The target is a ricin B lectin domain-containing protein from Burkholderia, possibly just one domain of it.

Target sequence: MSQYIIEYAAQKNFAIGVTDKMAGKSVVLLDLRKNPDPSKYIWEVQDDFTIALHSSSDNLIIDAANLTDQSPLILSTYDPDNVTKTQKWRYKDSFFKNDTNTKYCIDLDNRKVSDGSTIWVYTSNGSPAQQWILSPYSSQFVEQLTNLK

Starting binder sequence: MSEEELEKEIEERRKEAKKIFKEALKYFKEAEKDPKIKEKLEEEFDRAYSLVLKILFPPEDLEDELKQLEELIKEAEELLEEIKRKFEEAKSQ

In silico complex, binder last:
């Protein structure tokens, strides 16, 4: 079992997601309060360090066009026989660092916590903009939500 | 209807919805024990999650909230019946 909501650690109800489930489209921060369709933000963190959109029929993964500061994250078509260095991310201690070059990590543009905010590659600096929680997408998760009613 | 009456009706509807979701969760917990059953209920699980979110984050206007809640309860009841049917079919195979 490897299905997760990747939540922004510093502020509740925000998660890594997409507005369009197509290759080339941006990966952004979503406000869960405005986005009840989980197919836009349920991810599988795979053994080859790719992060796949679970409900995608197009087999889409998180990619960075470049490993440089401020390069936006995008969706790319997954080819398990040819995973590039821009598609490999290791989760450890709340950070997603690039597997090939740990200088870079997944970062929220200027800590701008709003629906649709840019998520990009940035030099690792340990700030809250770079900290994420993997929350398992399970009946236990839904049960905890109903208990908040 | 007064704000007090709307708030009381909303609270009663929330309790009704909670009861439906508690029952649905019993099926999902059982389904998670068998990957084949879990796979057959993935769409229903996503719908249940979506309905829970809509109830937790309602519109600000109380009349709109009550109207939405009544619609969501009907959807939740239909979803629960679909969960039961699919669970029993998957279990019998």
């Amino acid at each position: 079992m490897s299905q997760y909501i990747i939540e922004y650690a510093a502020q509740k109800n925000f998660a890594i997601g997409v507005t369009d489930k197509m290759a080339g489209k941006s990966v952004v921060l979503l406000d869960l309060r405005k986005n009840p369709d989980p197919s836009k933000y349920i991810w599988e963190v795979q053994d080859d360090f790719t992060i796949a959109l679970h409900s995608s029929s197009d087999n889409l993964i998180i990619d960075a066009a470049n490993l440089t500061d401020q390069s936006p994250l995008i969706l790319s078509t997954y080819d398990p026989d040819n995973v590039t260095k821009t598609q490999k991310w290791r989760y450890k201690d709340s950070f997603f660092k690039n597997d090939t070059n740990t200088k870079y990590c997944i970062d929220l543009d200027n800590r701008k916590v709003s629906d649709g905010s840019t998520i990009w590659v940035y030099t690792s600096n340990g700030s809250p903009a770079q900290q994420w929680i993997l929350s398992p997408y399970s009946s236990q998760f839904v049960e905890q939500l109903t208990n908040l009613k | 209807m007064s704000e007090e009456e709307l708030e009381k009706e909303i609270e009663e509807r929330r309790k009704e919805a909670k009861k439906i979701f508690k029952e649905a969760l019993k099926y999902f917990k059982e389904a998670e024990k068998d990957p084949k059953i879990k796979e057959k209920l993935e769409e229903e699980f996503d719908r249940a999650y979506s309905l829970v979110l809509k109830i937790l984050f309602p519109p600000e206007d109380l009349e709109d909230e009550l109207k939405q809640l009544e619609e969501l309860i009907k959807e939740a009841e239909e979803l629960l019946e679909e969960i039961k049917r699919k669970f029993e079919e998957a279990k019998s195979q």

Every structure here, and every gain, loss or lack of change in binding, is computed rather than measured.

## Round 1

What follows from p.Phe21Tyr, p.Lys29Met and p.Tyr49Leu together? Binder Phe21 grazes target Thr146, Lys29 forms a salt bridge with target Glu143, and Tyr49 nestles among target Ile5, Pro38, Tyr41, Tyr137 and Phe141.

Binding is predicted to weaken greatly, and no reliable complex emerges. Losing the well-packed ring at 49 is a plausible, unisolated cause.

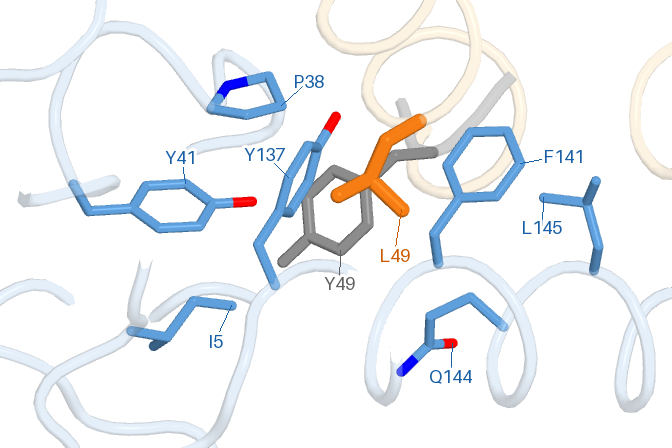
p.Tyr49Leu near target Pro38, Tyr41 and Tyr137, with the old side chain gray, the new orange and target residues blue. In every panel, a dashed line is a polar contact in that particular model; a bond that most other predictions lack is treated as absent in the text.

## Round 2

Binder Phe45, in helix 2, rests against target Tyr137, Ser138, Ser139 and Val142. How does p.Phe45Trp fare?

Predicted binding is essentially unchanged, so the starting design stays. The binder shifts, and tryptophan meets target Tyr137, Ser138 and Phe141. New packing may offset the broken salt bridge to target Glu143.

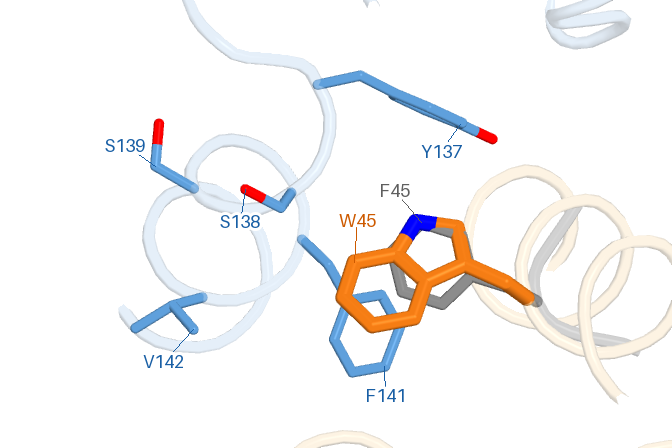
p.Phe45Trp with target Tyr137, Ser138 and Phe141.

## Round 3

Binder Phe28 brushes target Ser139, and Phe57, in a loop, lies against target Arg33. What do p.Phe28Tyr and p.Phe57Ile do?

The variant is predicted to bind much more weakly. Without a dependable pose, contacts cannot explain why.

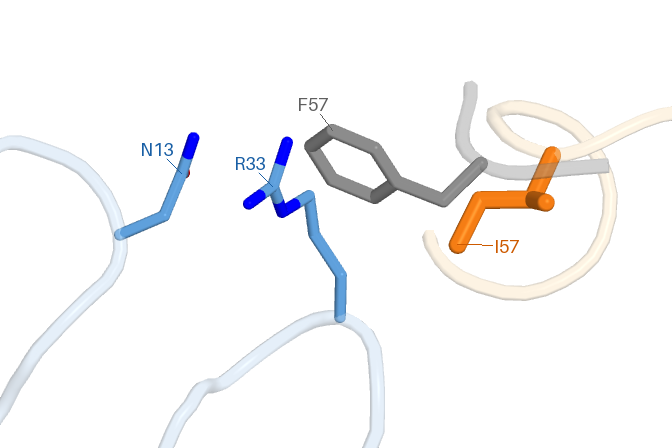
p.Phe57Ile with target Asn13 and Arg33.

## Round 4

What if p.Phe21Tyr and p.Phe57Tyr add hydroxyls to the binder rings beside target Thr146 and Arg33?

They are predicted to weaken binding sharply. The binder moves, with Tyr21 reaching target Leu145 and Tyr57 staying on target Arg33. Partly burying a hydroxyl may be costly, but neither mutation is tested alone.

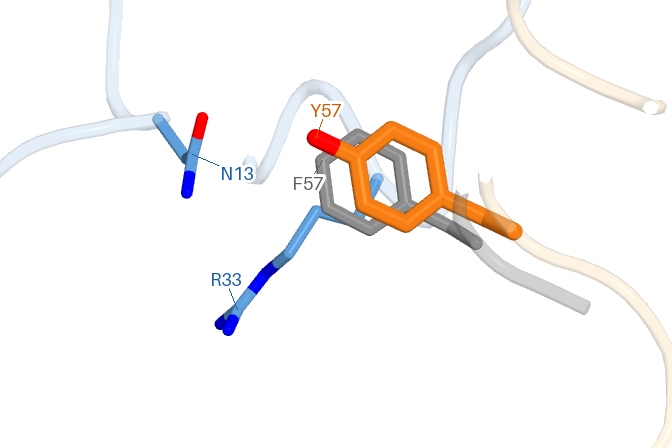
p.Phe57Tyr with target Asn13 and Arg33.

## Round 5

What is the effect of p.Lys29Leu, which removes helix 1's salt bridge to target Glu143?

It is predicted to strengthen binding and becomes the current lead. Leu29 only skims target Ser138, but the binder repositions, bringing its Phe21 onto target Leu145 and its Leu25 onto target Phe141. Hydrophobic packing may outweigh the ion pair, although a similar shift brings no gain in round 2.

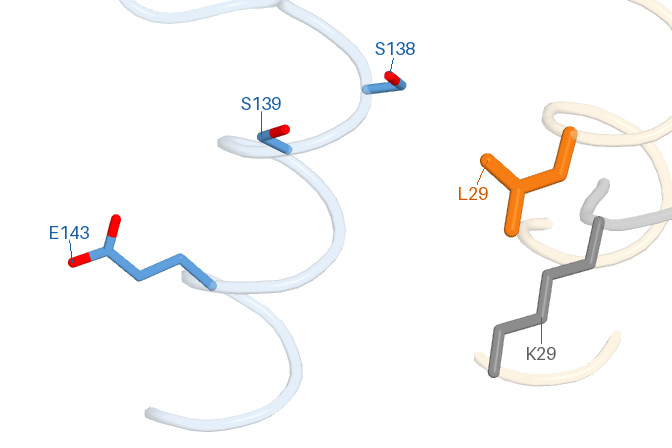
p.Lys29Leu with target Ser138, Ser139 and Glu143.

## Round 6

In the current lead, binder Lys38 touches target Gln3, and Val52 touches target Gln144. What comes of p.Lys38Ser with p.Val52Leu?

The pair is predicted to bind more tightly, and both mutations carry forward. Ser38 makes no lasting contact, while Leu52 spans target Phe141, Gln144, Leu145 and Leu148. Leucine's longer reach across this greasy helix face is the likelier contributor.

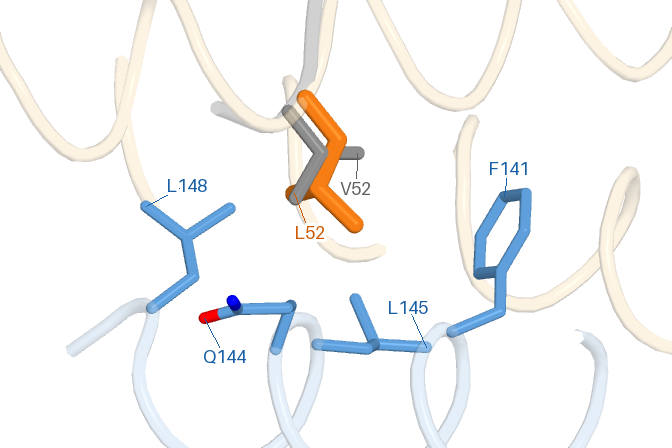
p.Val52Leu with target Phe141, Gln144, Leu145 and Leu148.

## Round 7

Binder Glu42 hydrogen-bonds to target Gln3, touches target His54 and sits near the like charge of target Glu44. How does p.Glu42Gln compare?

Predicted binding holds level, and the current lead stands. Gln42 removes the like-charge pairing and adds a hydrogen bond to target His54, but binder Phe28 loses some packing, perhaps cancelling the benefit.

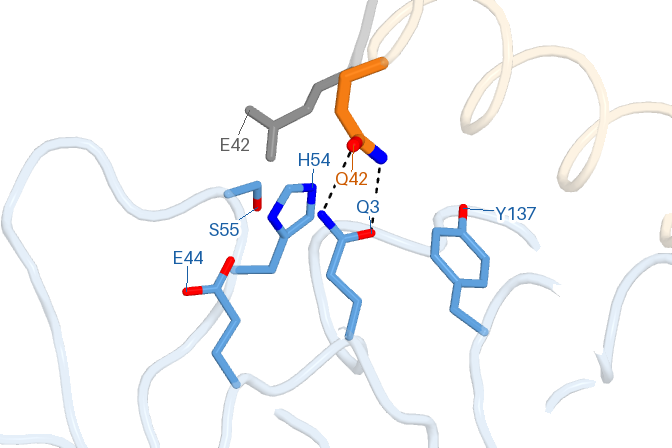
p.Glu42Gln with target Gln3, Glu44 and His54.

## Round 8

Binder Leu52 covers target Phe141, Gln144, Leu145 and Leu148. What does p.Leu52Ala change?

This mutation is predicted to weaken binding severely. Alanine reaches only the two target leucines, suggesting that this position needs enough bulk to fill the space.

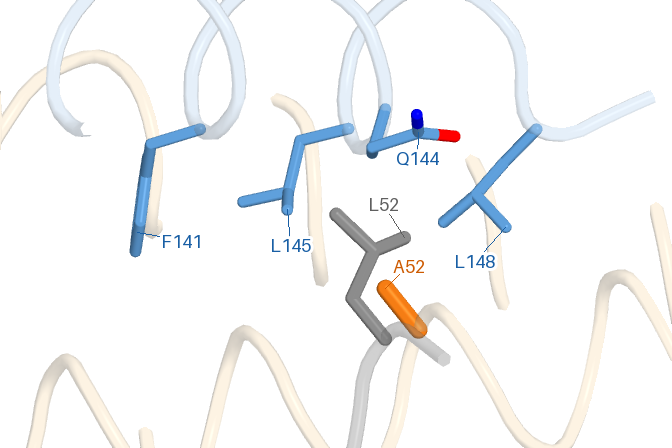
p.Leu52Ala with target Phe141, Gln144, Leu145 and Leu148.

## Round 9

Binder Lys18 hydrogen-bonds to the backbone of target Leu148, Glu32 bonds to target Ser138, and Leu56 contacts target Gln144, Asn147 and Leu148. What about p.Lys18Leu, p.Glu32Asp and p.Leu56Ile?

Together they are predicted to weaken binding. Leu18 cannot make the bond, the shorter Asp32 hardly reaches target Ser138, and Ile56 loses target Leu148. Any of these could contribute.

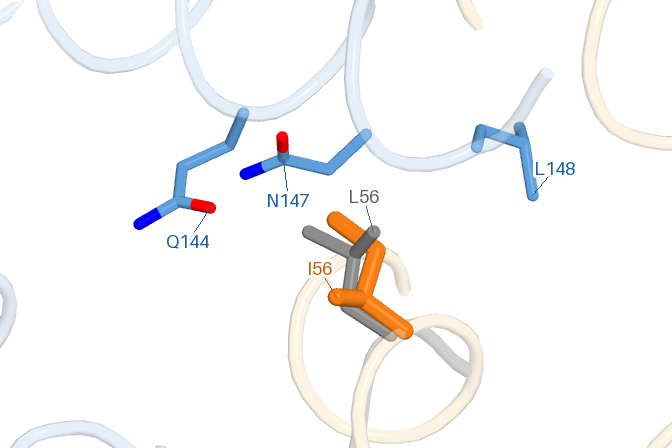
p.Leu56Ile with target Gln144, Asn147 and Leu148.

## Round 10

Binder Phe28 now lies on target Tyr137, Ser138 and Phe141, and Lys54 on target Pro36. How do p.Phe28Gln and p.Lys54Arg perform?

This design is predicted to bind more weakly. Arg54 keeps its contact, whereas Gln28 merely brushes target Phe141, so lost aromatic packing is the likelier cause.

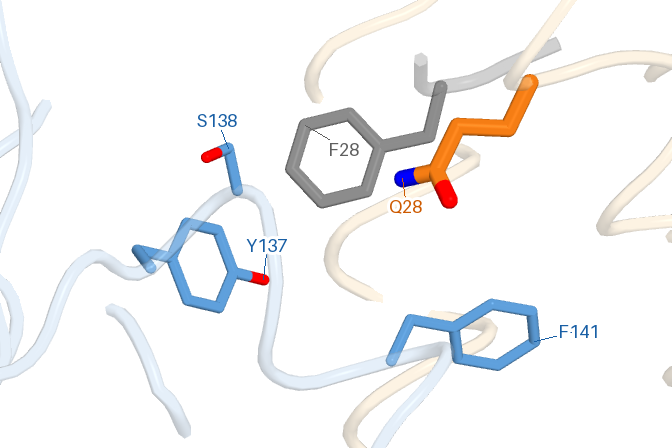
p.Phe28Gln with target Tyr137, Ser138 and Phe141.

## Round 11

Binder Asp46 hydrogen-bonds to target His54 and Tyr137, while Tyr49 fills the pocket around target Pro38, Tyr41 and Phe141. What follows from p.Asp46Asn and p.Tyr49Arg?

Predicted binding falls steeply, with no trustworthy pose. A charge probably suits this largely hydrophobic pocket poorly, though Asn46 may share responsibility.

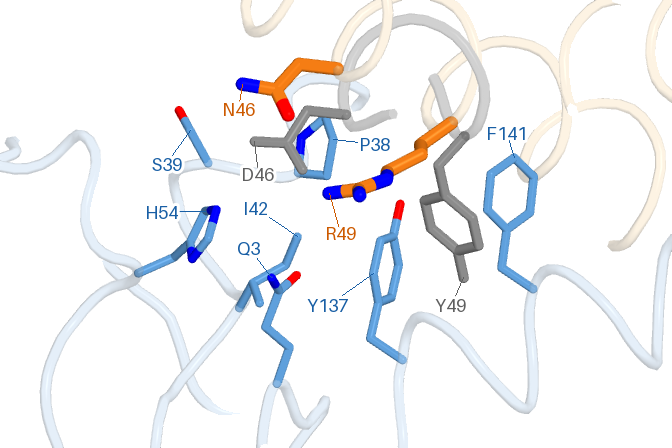
p.Tyr49Arg and p.Asp46Asn with target Pro38, His54, Tyr137 and Phe141.

## Round 12

What happens when p.Phe28Tyr alters the binder ring on target Tyr137 and Phe141, and p.Asp46Glu lengthens the acid bonded to target His54 and Tyr137?

The result is predicted to bind far more weakly. Tyr28 retains only target Ser138, and Glu46 touches target Ile42 and Tyr137 without either hydrogen bond. Both losses could matter.

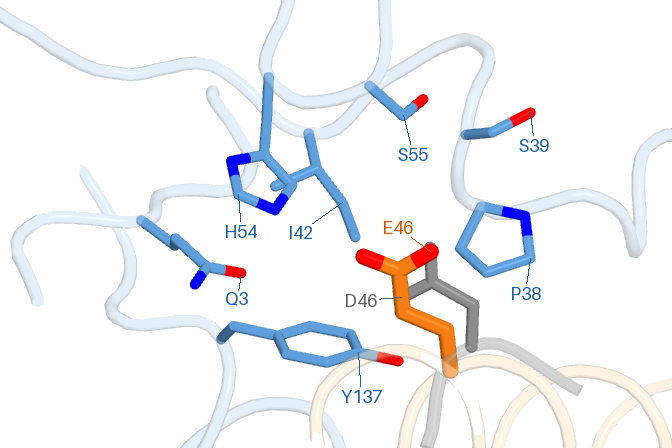
p.Asp46Glu with target Ile42, His54 and Tyr137.

## Round 13

And what of p.Phe28Tyr alone, at the same contact with target Tyr137, Ser138 and Phe141?

It too is predicted to weaken binding greatly. Tyrosine again leaves both target rings, probably because its hydroxyl fits poorly there. This mutation could therefore account for round 12 by itself.

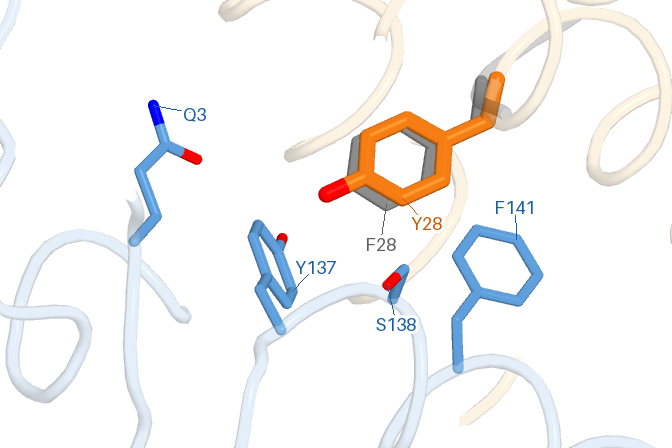
p.Phe28Tyr with target Tyr137, Ser138 and Phe141.

## Round 14

Binder Asp46 bonds to target His54 and Tyr137, Ser50 bonds to the backbone of target Pro36, and Phe57 leans on target Arg33. How do p.Asp46Trp, p.Ser50Trp and p.Phe57Asp fare?

Much weaker binding is predicted. Trp46 packs widely and bonds to target Gln3, but the original bonds vanish and Asp57 scarcely meets target Arg33. Binder Leu53 and Lys54 leave target Pro36, perhaps crowded off by Trp50.

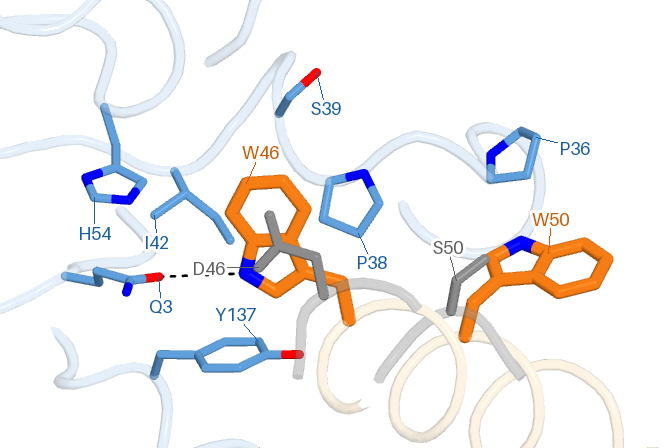
p.Asp46Trp and p.Ser50Trp with target Pro36, Pro38, His54 and Tyr137.

## Round 15

Binder Leu29 skims target Ser138, and Leu56 contacts target Gln144, Asn147 and Leu148. What do p.Leu29Lys and p.Leu56Ala bring?

The combination is predicted to weaken binding heavily. The salt bridge to target Glu143 returns, the binder slides off some hydrophobic contacts, and Ala56 keeps only target Leu148. Undoing round 5 probably compounds the lost bulk.

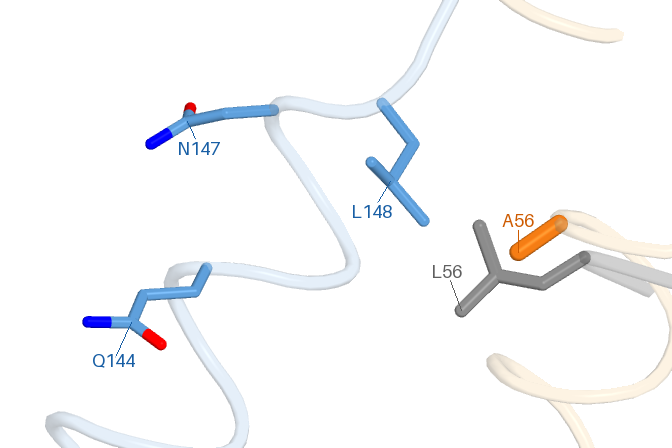
p.Leu56Ala with target Gln144, Asn147 and Leu148.

## Round 16

Binder Glu42 bonds to target Gln3, Tyr49 occupies the pocket by target Tyr41, and Leu69, in helix 3, has no stable target contact. What results from p.Glu42Gln, p.Tyr49Phe and p.Leu69Ile?

The trio is predicted to bind more tightly and becomes the current lead. Gln42 adds its bond to target His54, Phe49 preserves the pocket contacts, and Ile69 stays off the interface. As p.Glu42Gln alone is neutral, shedding a hydroxyl that lacks a target bonding partner in this pose may help, but that is not isolated.

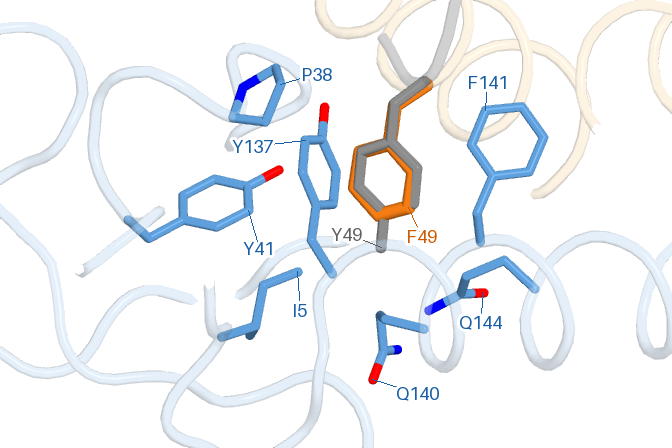
p.Tyr49Phe with target Ile5, Pro38, Tyr41, Tyr137 and Phe141.

## Round 17

Binder Lys22 touches target Leu145, Phe49 fills the pocket, and Leu56 contacts target Gln144, Asn147 and Leu148. What about p.Lys22Gln, p.Phe49Ile and p.Leu56Arg?

These mutations are predicted to weaken binding drastically. Arg56 gains a bond to target Gln144, but Gln22 only grazes target Leu145, and Ile49 loses target Ile5, Tyr41 and Gln144. An underfilled pocket seems the likeliest cause.

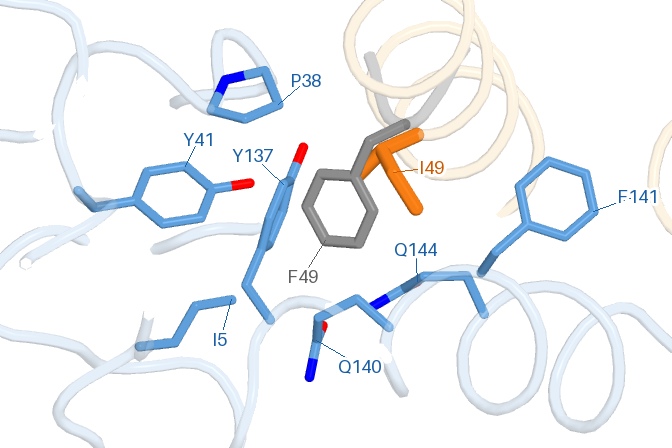
p.Phe49Ile with target Ile5, Tyr41, Phe141 and Gln144.

## Round 18

Binder Phe45 lightly touches target Tyr137 and Phe141, Leu52 covers the patch around target Leu145, and Phe57 rests on target Arg33. How do p.Phe45Asp, p.Leu52Arg and p.Phe57Asn compare?

The variant is predicted to bind far more weakly, and no credible complex forms. Putting charges against hydrophobic surfaces is a likely reason.

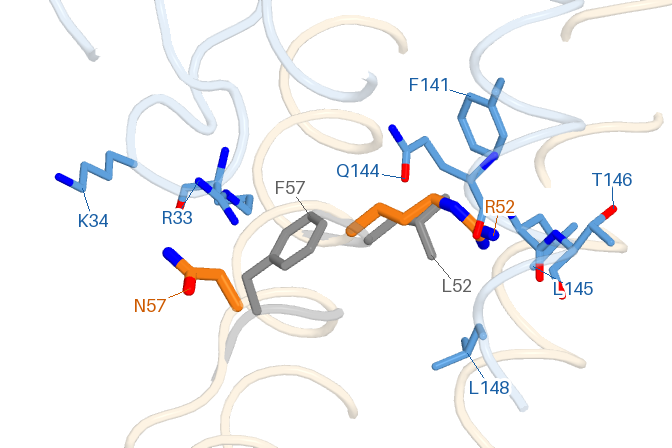
p.Leu52Arg and p.Phe57Asn, laid onto the earlier design's pose, with target Arg33, Phe141, Leu145 and Leu148.

## What the target favors

The best design comes from round 16 and carries p.Lys29Leu, p.Lys38Ser, p.Glu42Gln, p.Tyr49Phe, p.Val52Leu and p.Leu69Ile. It is predicted to bind far more tightly than the start, with a confidently modelled interface.

Final sequence: MSEEELEKEIEERRKEAKKIFKEALKYFLEAEKDPKISEKLQEEFDRAFSLLLKILFPPEDLEDELKQIEELIKEAEELLEEIKRKFEEAKSQ

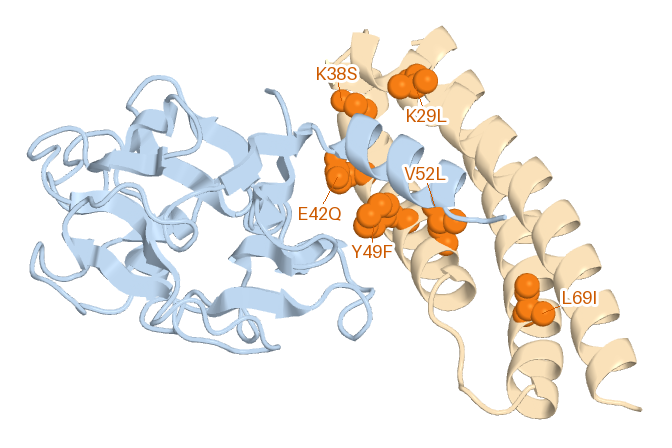
The final complex, with the target pale blue, the binder pale orange and side chains that differ from the start as orange spheres.

The predictions favor hydrophobic coverage of the target from Tyr137 to Leu148. On the binder, that means phenylalanine at 28 against the target's rings, an aromatic at 49 in the pocket by target Pro38 and Tyr41, and leucine at 52 along the target helix. Leucine is preferred at 29, even at the cost of a salt bridge.

Less certainly, because their replacements come in combinations, the predictions favor keeping binder Phe21, Leu56 and Phe57, along with the hydrogen-bonding Lys18, Glu32, Asp46 and Ser50. They disfavor tyrosine at 28 and alanine at 52 most clearly, and also argue against charges at 49 or 52 and nonaromatic side chains at 49.